Engineer: The target is an HTH arsR-type domain-containing protein from Bacillota, possibly just one domain of it: METNNEGGNKLIEILKALADETRLRILAQIIKNEMCVCEIEECLQLTQSNASRHLTVLRRAGILESYKNAQWTYYKISKEFISENKELYDYIIKKIKQLPCYETDCANFDSCRNQDLCIQNINLK

The starting design is a 79-residue minibinder: DVEEIKKEVELYEDAAALTLENLRNYRLVFEKALKENGGSEESEKKVEKARKKFIESIYSFLDDVYMFLQKKEELAAAQ

Backbone model:
């Protein structure tokens, strides 16, 4: 594994993170909208541990960043990733729509998101 | 490769932190659903869904902890 060369280390980690169908499916939906972890689990039909592991890979590679809104963790594309990897990001956007599952995943998300999965009312004390 | 195993240890540690946070949140959702259950079919369905999610979050957290410990043992053996 690489040592302290952050430029080279970062690119390799990014490419490794992108080399997985499930992670590309997650990215395809997050590019469209920021999403909470429970939406990702429900809408892509991932177990909580599978979702957790994929999201962690993407976050550690710097592709996603997370934040809390009330009690839920939300994920979005890292601004830093976009600015530092603009050409790669533009390529990903174009190609991710060509995945065989893309149309089905989008339809599932449209249906799933109307179920109010990550709502603010759980932040009541 | 020792460095690859180290990265896997960190990965599962971070994943476990996320599933632990999910466990905390799903516990609160379940407790809220129980408190608000008035006996209607709709409120009973909310309780059942919240229960399943909470139980799943417990197993998901434990699964991540198990993987973390397995990778720590691999790291110790590789060093």
């Amino acid at each position: 594994m690489e040592t302290n060369n952050e430029g080279g280390n970062k690119l390799i980690e990014i490419l490794k993170a992108l080399a997985d169908e499930t992670r590309l499916r997650i990215l395809a939906q997050i590019i469209k909208n920021e999403m909470c972890v429970c939406e990702i689990e429900e809408c892509l039909q991932l177990t909580q541990s599978n979702a957790s592991r994929h999201l962690t890979v993407l976050r550690r590679a710097g592709i996603l960043e997370s934040y809390k809104n009330a009690q839920w963790t939300y994920y979005k594309i890292s601004k830093e990733f976009i600015s530092e990897n603009k050409e790669l990001y533009d390529y990903i956007i174009k190609k991710i729509k060509q995945l065989p599952c893309y149309e089905t995943d989008c339809a599932n998300f449209d249906s799933c998101r109307n179920q109010d999965l990550c709502i603010q009312n759980i932040n009541l004390k | 490769d020792v460095e690859e195993i180290k990265k896997e240890v960190e990965l599962y540690e971070d994943a476990a932190a996320l599933t632990l946070e999910n466990l905390r949140n799903y516990r609160l959702v379940f407790e809220k659903a129980l408190k608000e259950n008035g006996g209607s079919e709709e409120s009973e369905k909310k309780v059942e869904k919240a229960r399943k999610k909470f139980i799943e979050s417990i197993y998901s957290f434990l699964d991540d902890v198990y993987m973390f410990l397995q990778k720590k043992e691999e790291l110790a053996a590789a060093q």

How does it sit?

Analyst: All structures and outcomes here are computed, not measured. Binder helix 1 runs past target R60, T56 and S52 toward K68, Q71 and W72. Helix 2 meets target E42, Q48, S49, S52 and R53.

Engineer: The first step combines binder replacements T19S, Y26I, V29L and E56T. Y26 hydrogen-bonds to target E41 and packs on Q48 and W72, E56 hydrogen-bonds to Q48, and T19 and V29 only graze the target. How does affinity compare?

Analyst: Predicted affinity is far lower, with no reliable pose. Losing the tyrosine's ring and hydroxyl, or the glutamate's reach, could explain it, but the replacements can't be separated.

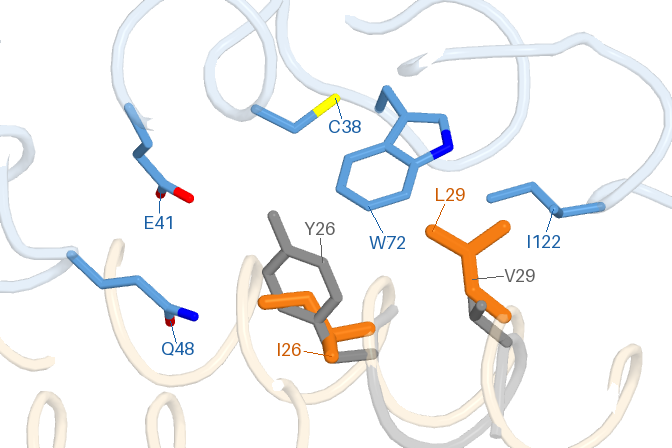
Y26I and V29L laid onto the earlier pose near target E41, Q48 and W72, with old side chains gray, new ones orange and target residues blue. These views use one predicted model apiece and draw its polar contacts as dashes; the text goes by what most predictions agree on, which may be fewer bonds.

Engineer: Next come E3A, N25H, K32R and D64S. E3 has no steady contact, N25 hydrogen-bonds to target Q71's backbone, K32 rests on L124, and D64 bonds with S52 and R53. Stronger or weaker?

Analyst: Much weaker in the prediction, again without a trustworthy pose. Histidine may fit poorly beside Q71, though any of these could contribute. The starting design remains the current lead.

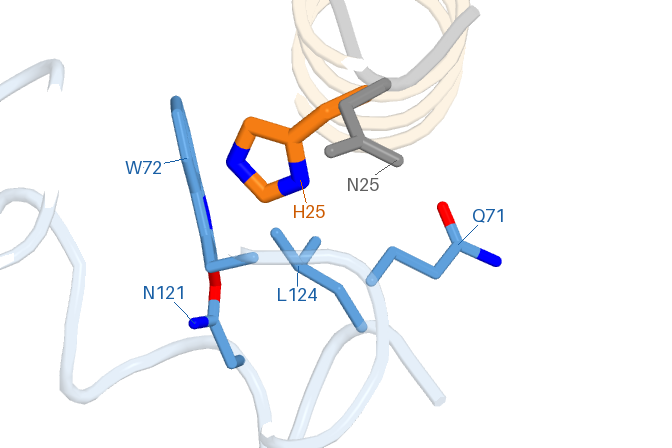
N25H near target Q71 and W72.

Engineer: Do L28M and D63E strengthen binding? L28 brushes target Q71, and D63 forms a salt bridge with R53.

Analyst: Yes, predicted binding strengthens, and both are kept. M28 still only brushes Q71, while E63 hydrogen-bonds to target S49 instead of pairing with R53. Binder K49 gains a hydrogen bond to Q115. Glutamate's extra length may help it reach S49.

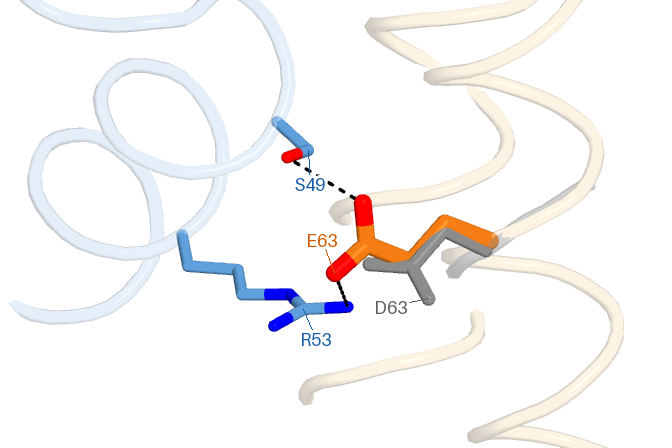
D63E near target S49 and R53.

Engineer: Binder K7 forms a salt bridge with target E13. Is K7E a downgrade from the current lead?

Analyst: No, it is computed as essentially a lateral move, and isn't kept. E7 puts like charges together, while binder N22 gains packing on V37. The salt bridge seems to contribute little.

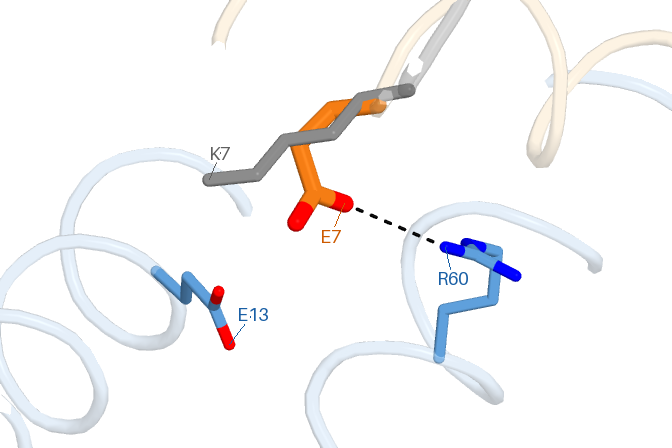
K7E near target E13 and R60.

Engineer: Would E10Q with M28R compromise the hold? Binder E10 pairs with target R60, and M28 skims Q71.

Analyst: Yes, the predicted hold weakens, so neither stays. Q10 merely packs on R60, while R28 hydrogen-bonds to Q71 and packs against it. Lost charge pairing or an ill-suited arginine could be responsible; the contacts don't settle which.

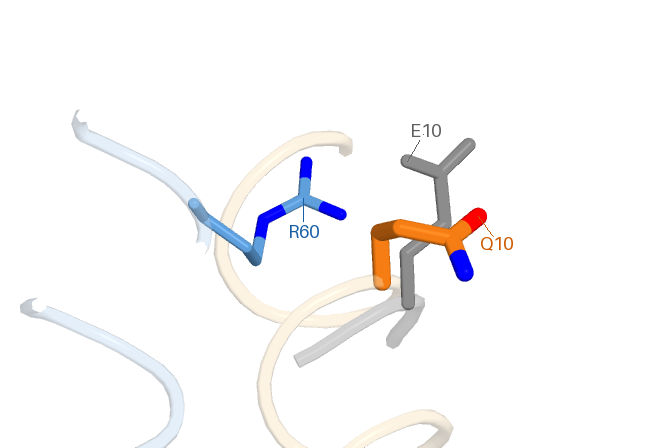
E10Q beside target R60.

Engineer: Imagine D14E with S60D. Binder D14 pairs with target R59 and R60, and S60 lies against Q48 and S49, bonding to the S49 backbone. What happens to affinity?

Analyst: Modelled affinity falls sharply. E14 keeps its salt bridges and touches T56. D60 bonds to the Q48 backbone, while binder E56 loses its own bond there and its packing, and A15 loses its bond to S52. The larger side chains may disturb a close fit.

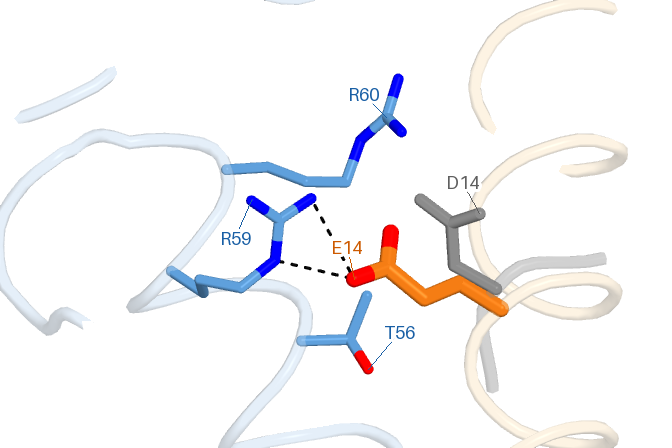
D14E near target T56, R59 and R60.

Engineer: Binder E21 forms a salt bridge with target K68 and a hydrogen bond with T73. Is E21Q stronger or weaker?

Analyst: Neither; it is predicted to be about on par, so E21 stays. Q21 has only glancing contact with K68 and Q71, and the K49 bond to Q115 disappears. These polar links appear dispensable, perhaps because water competes for them.

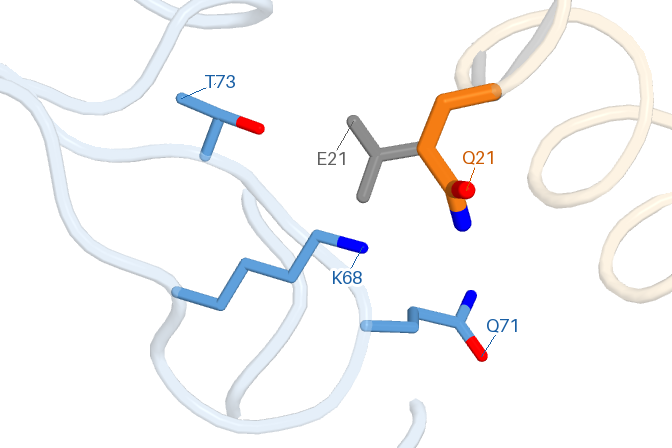
E21Q near target K68, Q71 and T73.

Engineer: Binder T19 scarcely reaches target Q48 and S52. Does T19L strengthen the hold?

Analyst: Yes, the predicted hold improves, giving a new current lead. L19 packs on Q48, S49 and S52, and binder A15 gains packing on S52, although K49 and S60 lose hydrogen bonds. Leucine probably fills space that threonine leaves open.

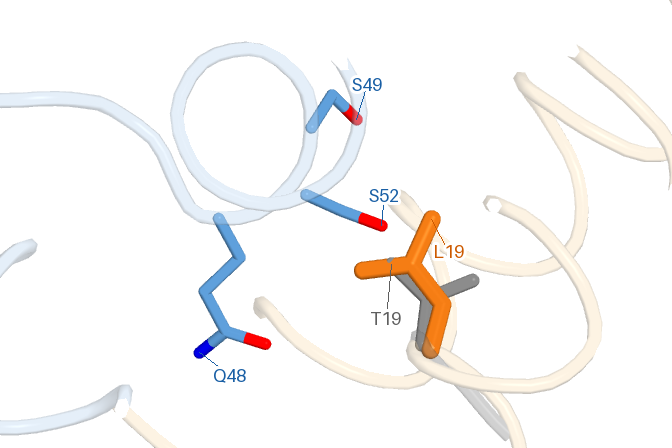
T19L near target Q48, S49 and S52.

Engineer: Now the binder takes E10A, E13R, L19Q and D64L. E10 pairs with target R60, E13 has no steady partner, L19 packs as you describe, and D64 pairs with R53. Is that a downgrade?

Analyst: No, it is a predicted upgrade, and all carry forward. Q19 hydrogen-bonds to Q48 and S52, L64 packs on S49, and binder S60 regains its bond to S49. Against that, A10 hardly touches R60, R13 brings like charge near it, and A15 loses its contacts. Glutamine plausibly fills the space while satisfying polar neighbours, but no replacement earns sole credit. These salt bridges are apparently not essential.

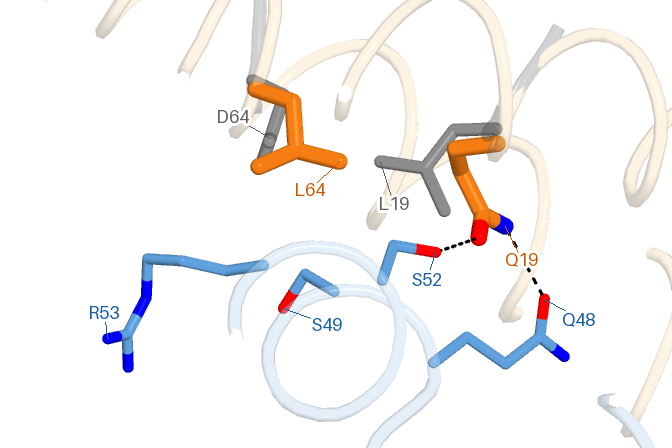
L19Q and D64L near target Q48, S49, S52 and R53.

Engineer: Would S60A with F68H loosen the hold? Binder S60 has that bond to the target S49 backbone, and F68 has no steady contact.

Analyst: Yes, severely, by prediction, so both are dropped. A60 still packs on Q48 and S49 but lacks the hydroxyl to bond, and binder D14 loses its bridge to R59. H68 makes no steady contact either, though it might unsettle the binder's own packing.

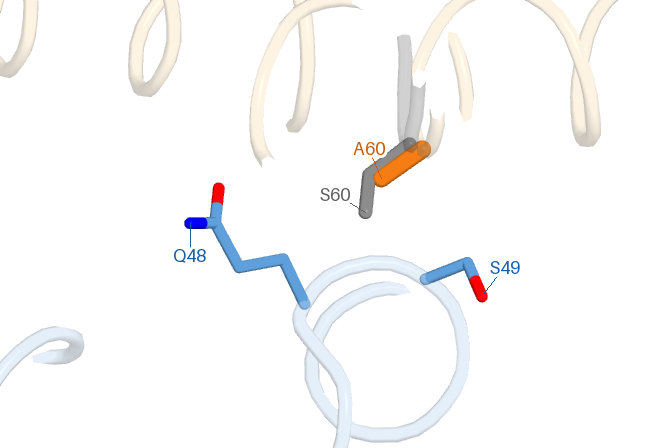
S60A beside target Q48 and S49.

Engineer: Binder L64 rests on target S49. How does affinity compare with L64F alone?

Analyst: Computed affinity is roughly unchanged, and leucine stays. F64 covers S49, S52 and R53, and binder K53 gains a bridge to E41, but Y12 loses packing on R53 and S60 on Q48. The ring seems to trade some contacts for others.

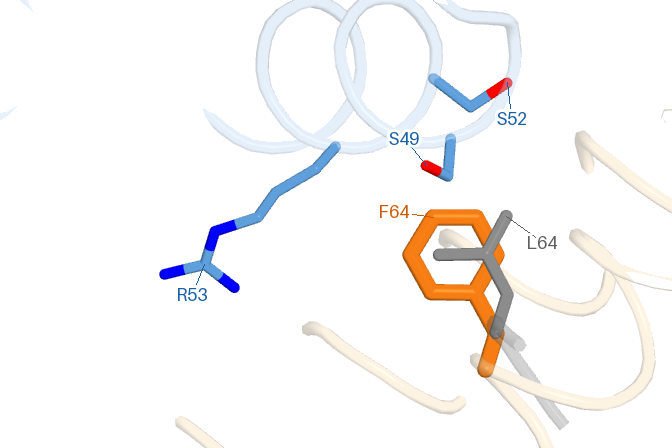
L64F near target S49, S52 and R53.

Engineer: Take N22Q with L62G. Binder N22 packs on target V37, and L62 has no steady contact. Stronger or weaker?

Analyst: Stronger in the model, and this becomes the current lead. Q22 reaches W72 as well as V37, so its extra length may help. G62 has no steady contact, and since glycine usually destabilizes helices, its role is unclear.

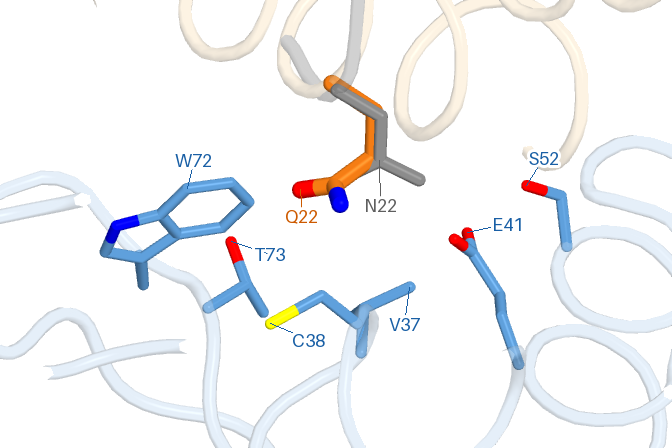
N22Q near target V37 and W72.

Engineer: Binder Y12 packs on target R53, and L64 on S49. Do Y12E and L64K strengthen binding?

Analyst: No, predicted binding gets far weaker, and no dependable pose emerges. Glutamate removes an aromatic surface from R53, while lysine could bring positive charge near that arginine. Either might be responsible.

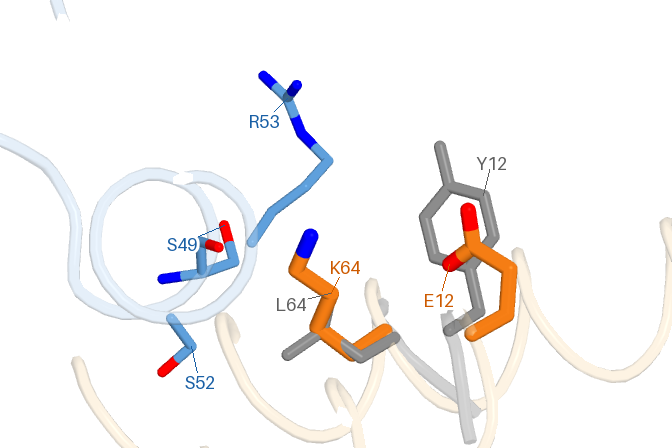
Y12E and L64K laid onto the earlier pose near target S49, S52 and R53.

Engineer: Consider binder replacements R13E, Q19T, E31L and E63D. R13 sits near target R60, Q19 bonds to Q48 and S52, E31 has no steady contact, and E63 bonds to S49. A downgrade?

Analyst: Yes, a predicted downgrade. Neither E13 nor L31 makes steady contact, and T19 and D63 only graze the target, although A15 recovers its backbone bond to S52. Shortening positions 19 and 63 probably costs reach, consistent with the earlier steps.

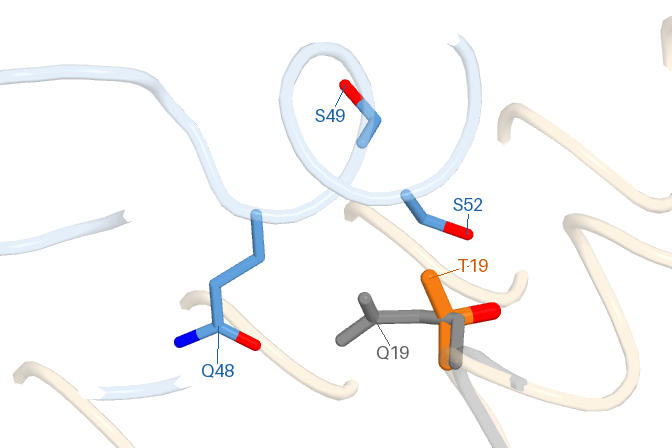
Q19T near target Q48, S49 and S52.

Engineer: Binder E36 just brushes target L124. Would E36K compromise the hold?

Analyst: Unlikely; the predicted hold stays about the same, and the current lead stands. K36 has no steady contact, so charge at this fringe position seems to matter little.

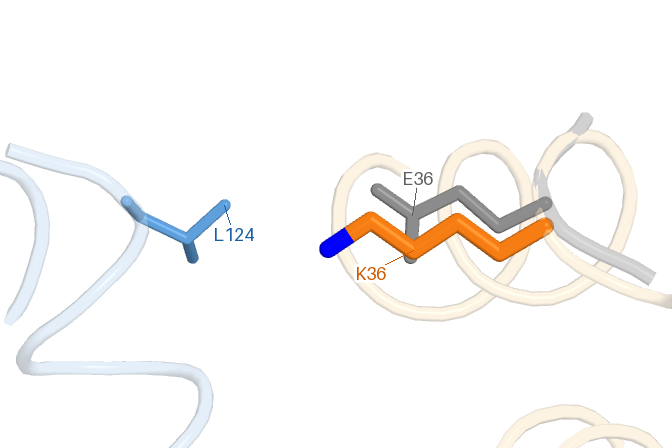
E36K near target L124.

Engineer: Imagine D14T with E56Q. Binder D14 pairs with target R59 and R60, and E56 bonds to Q48's side chain and backbone. How does affinity compare?

Analyst: It is predicted to be far lower, with no credible pose. Threonine cannot form those salt bridges, and glutamine changes the hydrogen bonding offered to Q48. Either acid, or both, may be important.

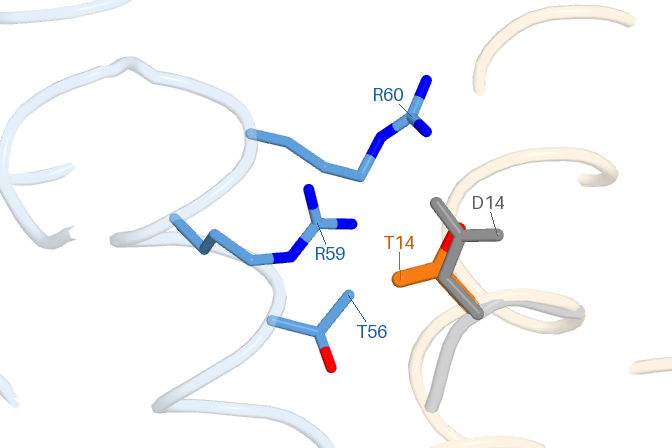
D14T laid onto the earlier pose near target T56, R59 and R60.

Engineer: Which design is best overall?

Analyst: The lead from the N22Q and L62G step, carrying E10A, E13R, T19Q, N22Q, L28M, L62G, D63E and D64L. It is predicted to bind far better than the start, with a confidently modelled interface.

Its sequence is: DVEEIKKEVALYRDAAALQLEQLRNYRMVFEKALKENGGSEESEKKVEKARKKFIESIYSFGELVYMFLQKKEELAAAQ

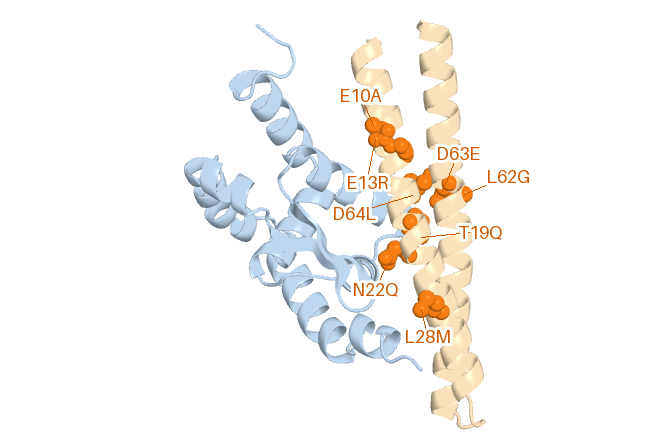
The final complex, with the target pale blue, the binder pale orange and side chains that differ from the start as orange spheres.

Engineer: What does this target want from a binder?

Analyst: The predictions favor a close fit around target Q48, S49 and S52. That means a longer side chain at binder position 19, leucine or glutamine, with glutamate at 56 and 63, serine at 60, and leucine or phenylalanine at 64. Elsewhere they favor D14 facing target R59 and R60, Y12 against R53, and Q22, N25 and Y26 around W72. Most of this comes from combined replacements, so only the gain from leucine at 19 is isolated.

Charge at binder positions 7, 21 and 36 appears negotiable. The predictions argue against shortening 19 or 63, losing the tyrosines, placing lysine at 64, or altering D14, E56 and S60, even conservatively.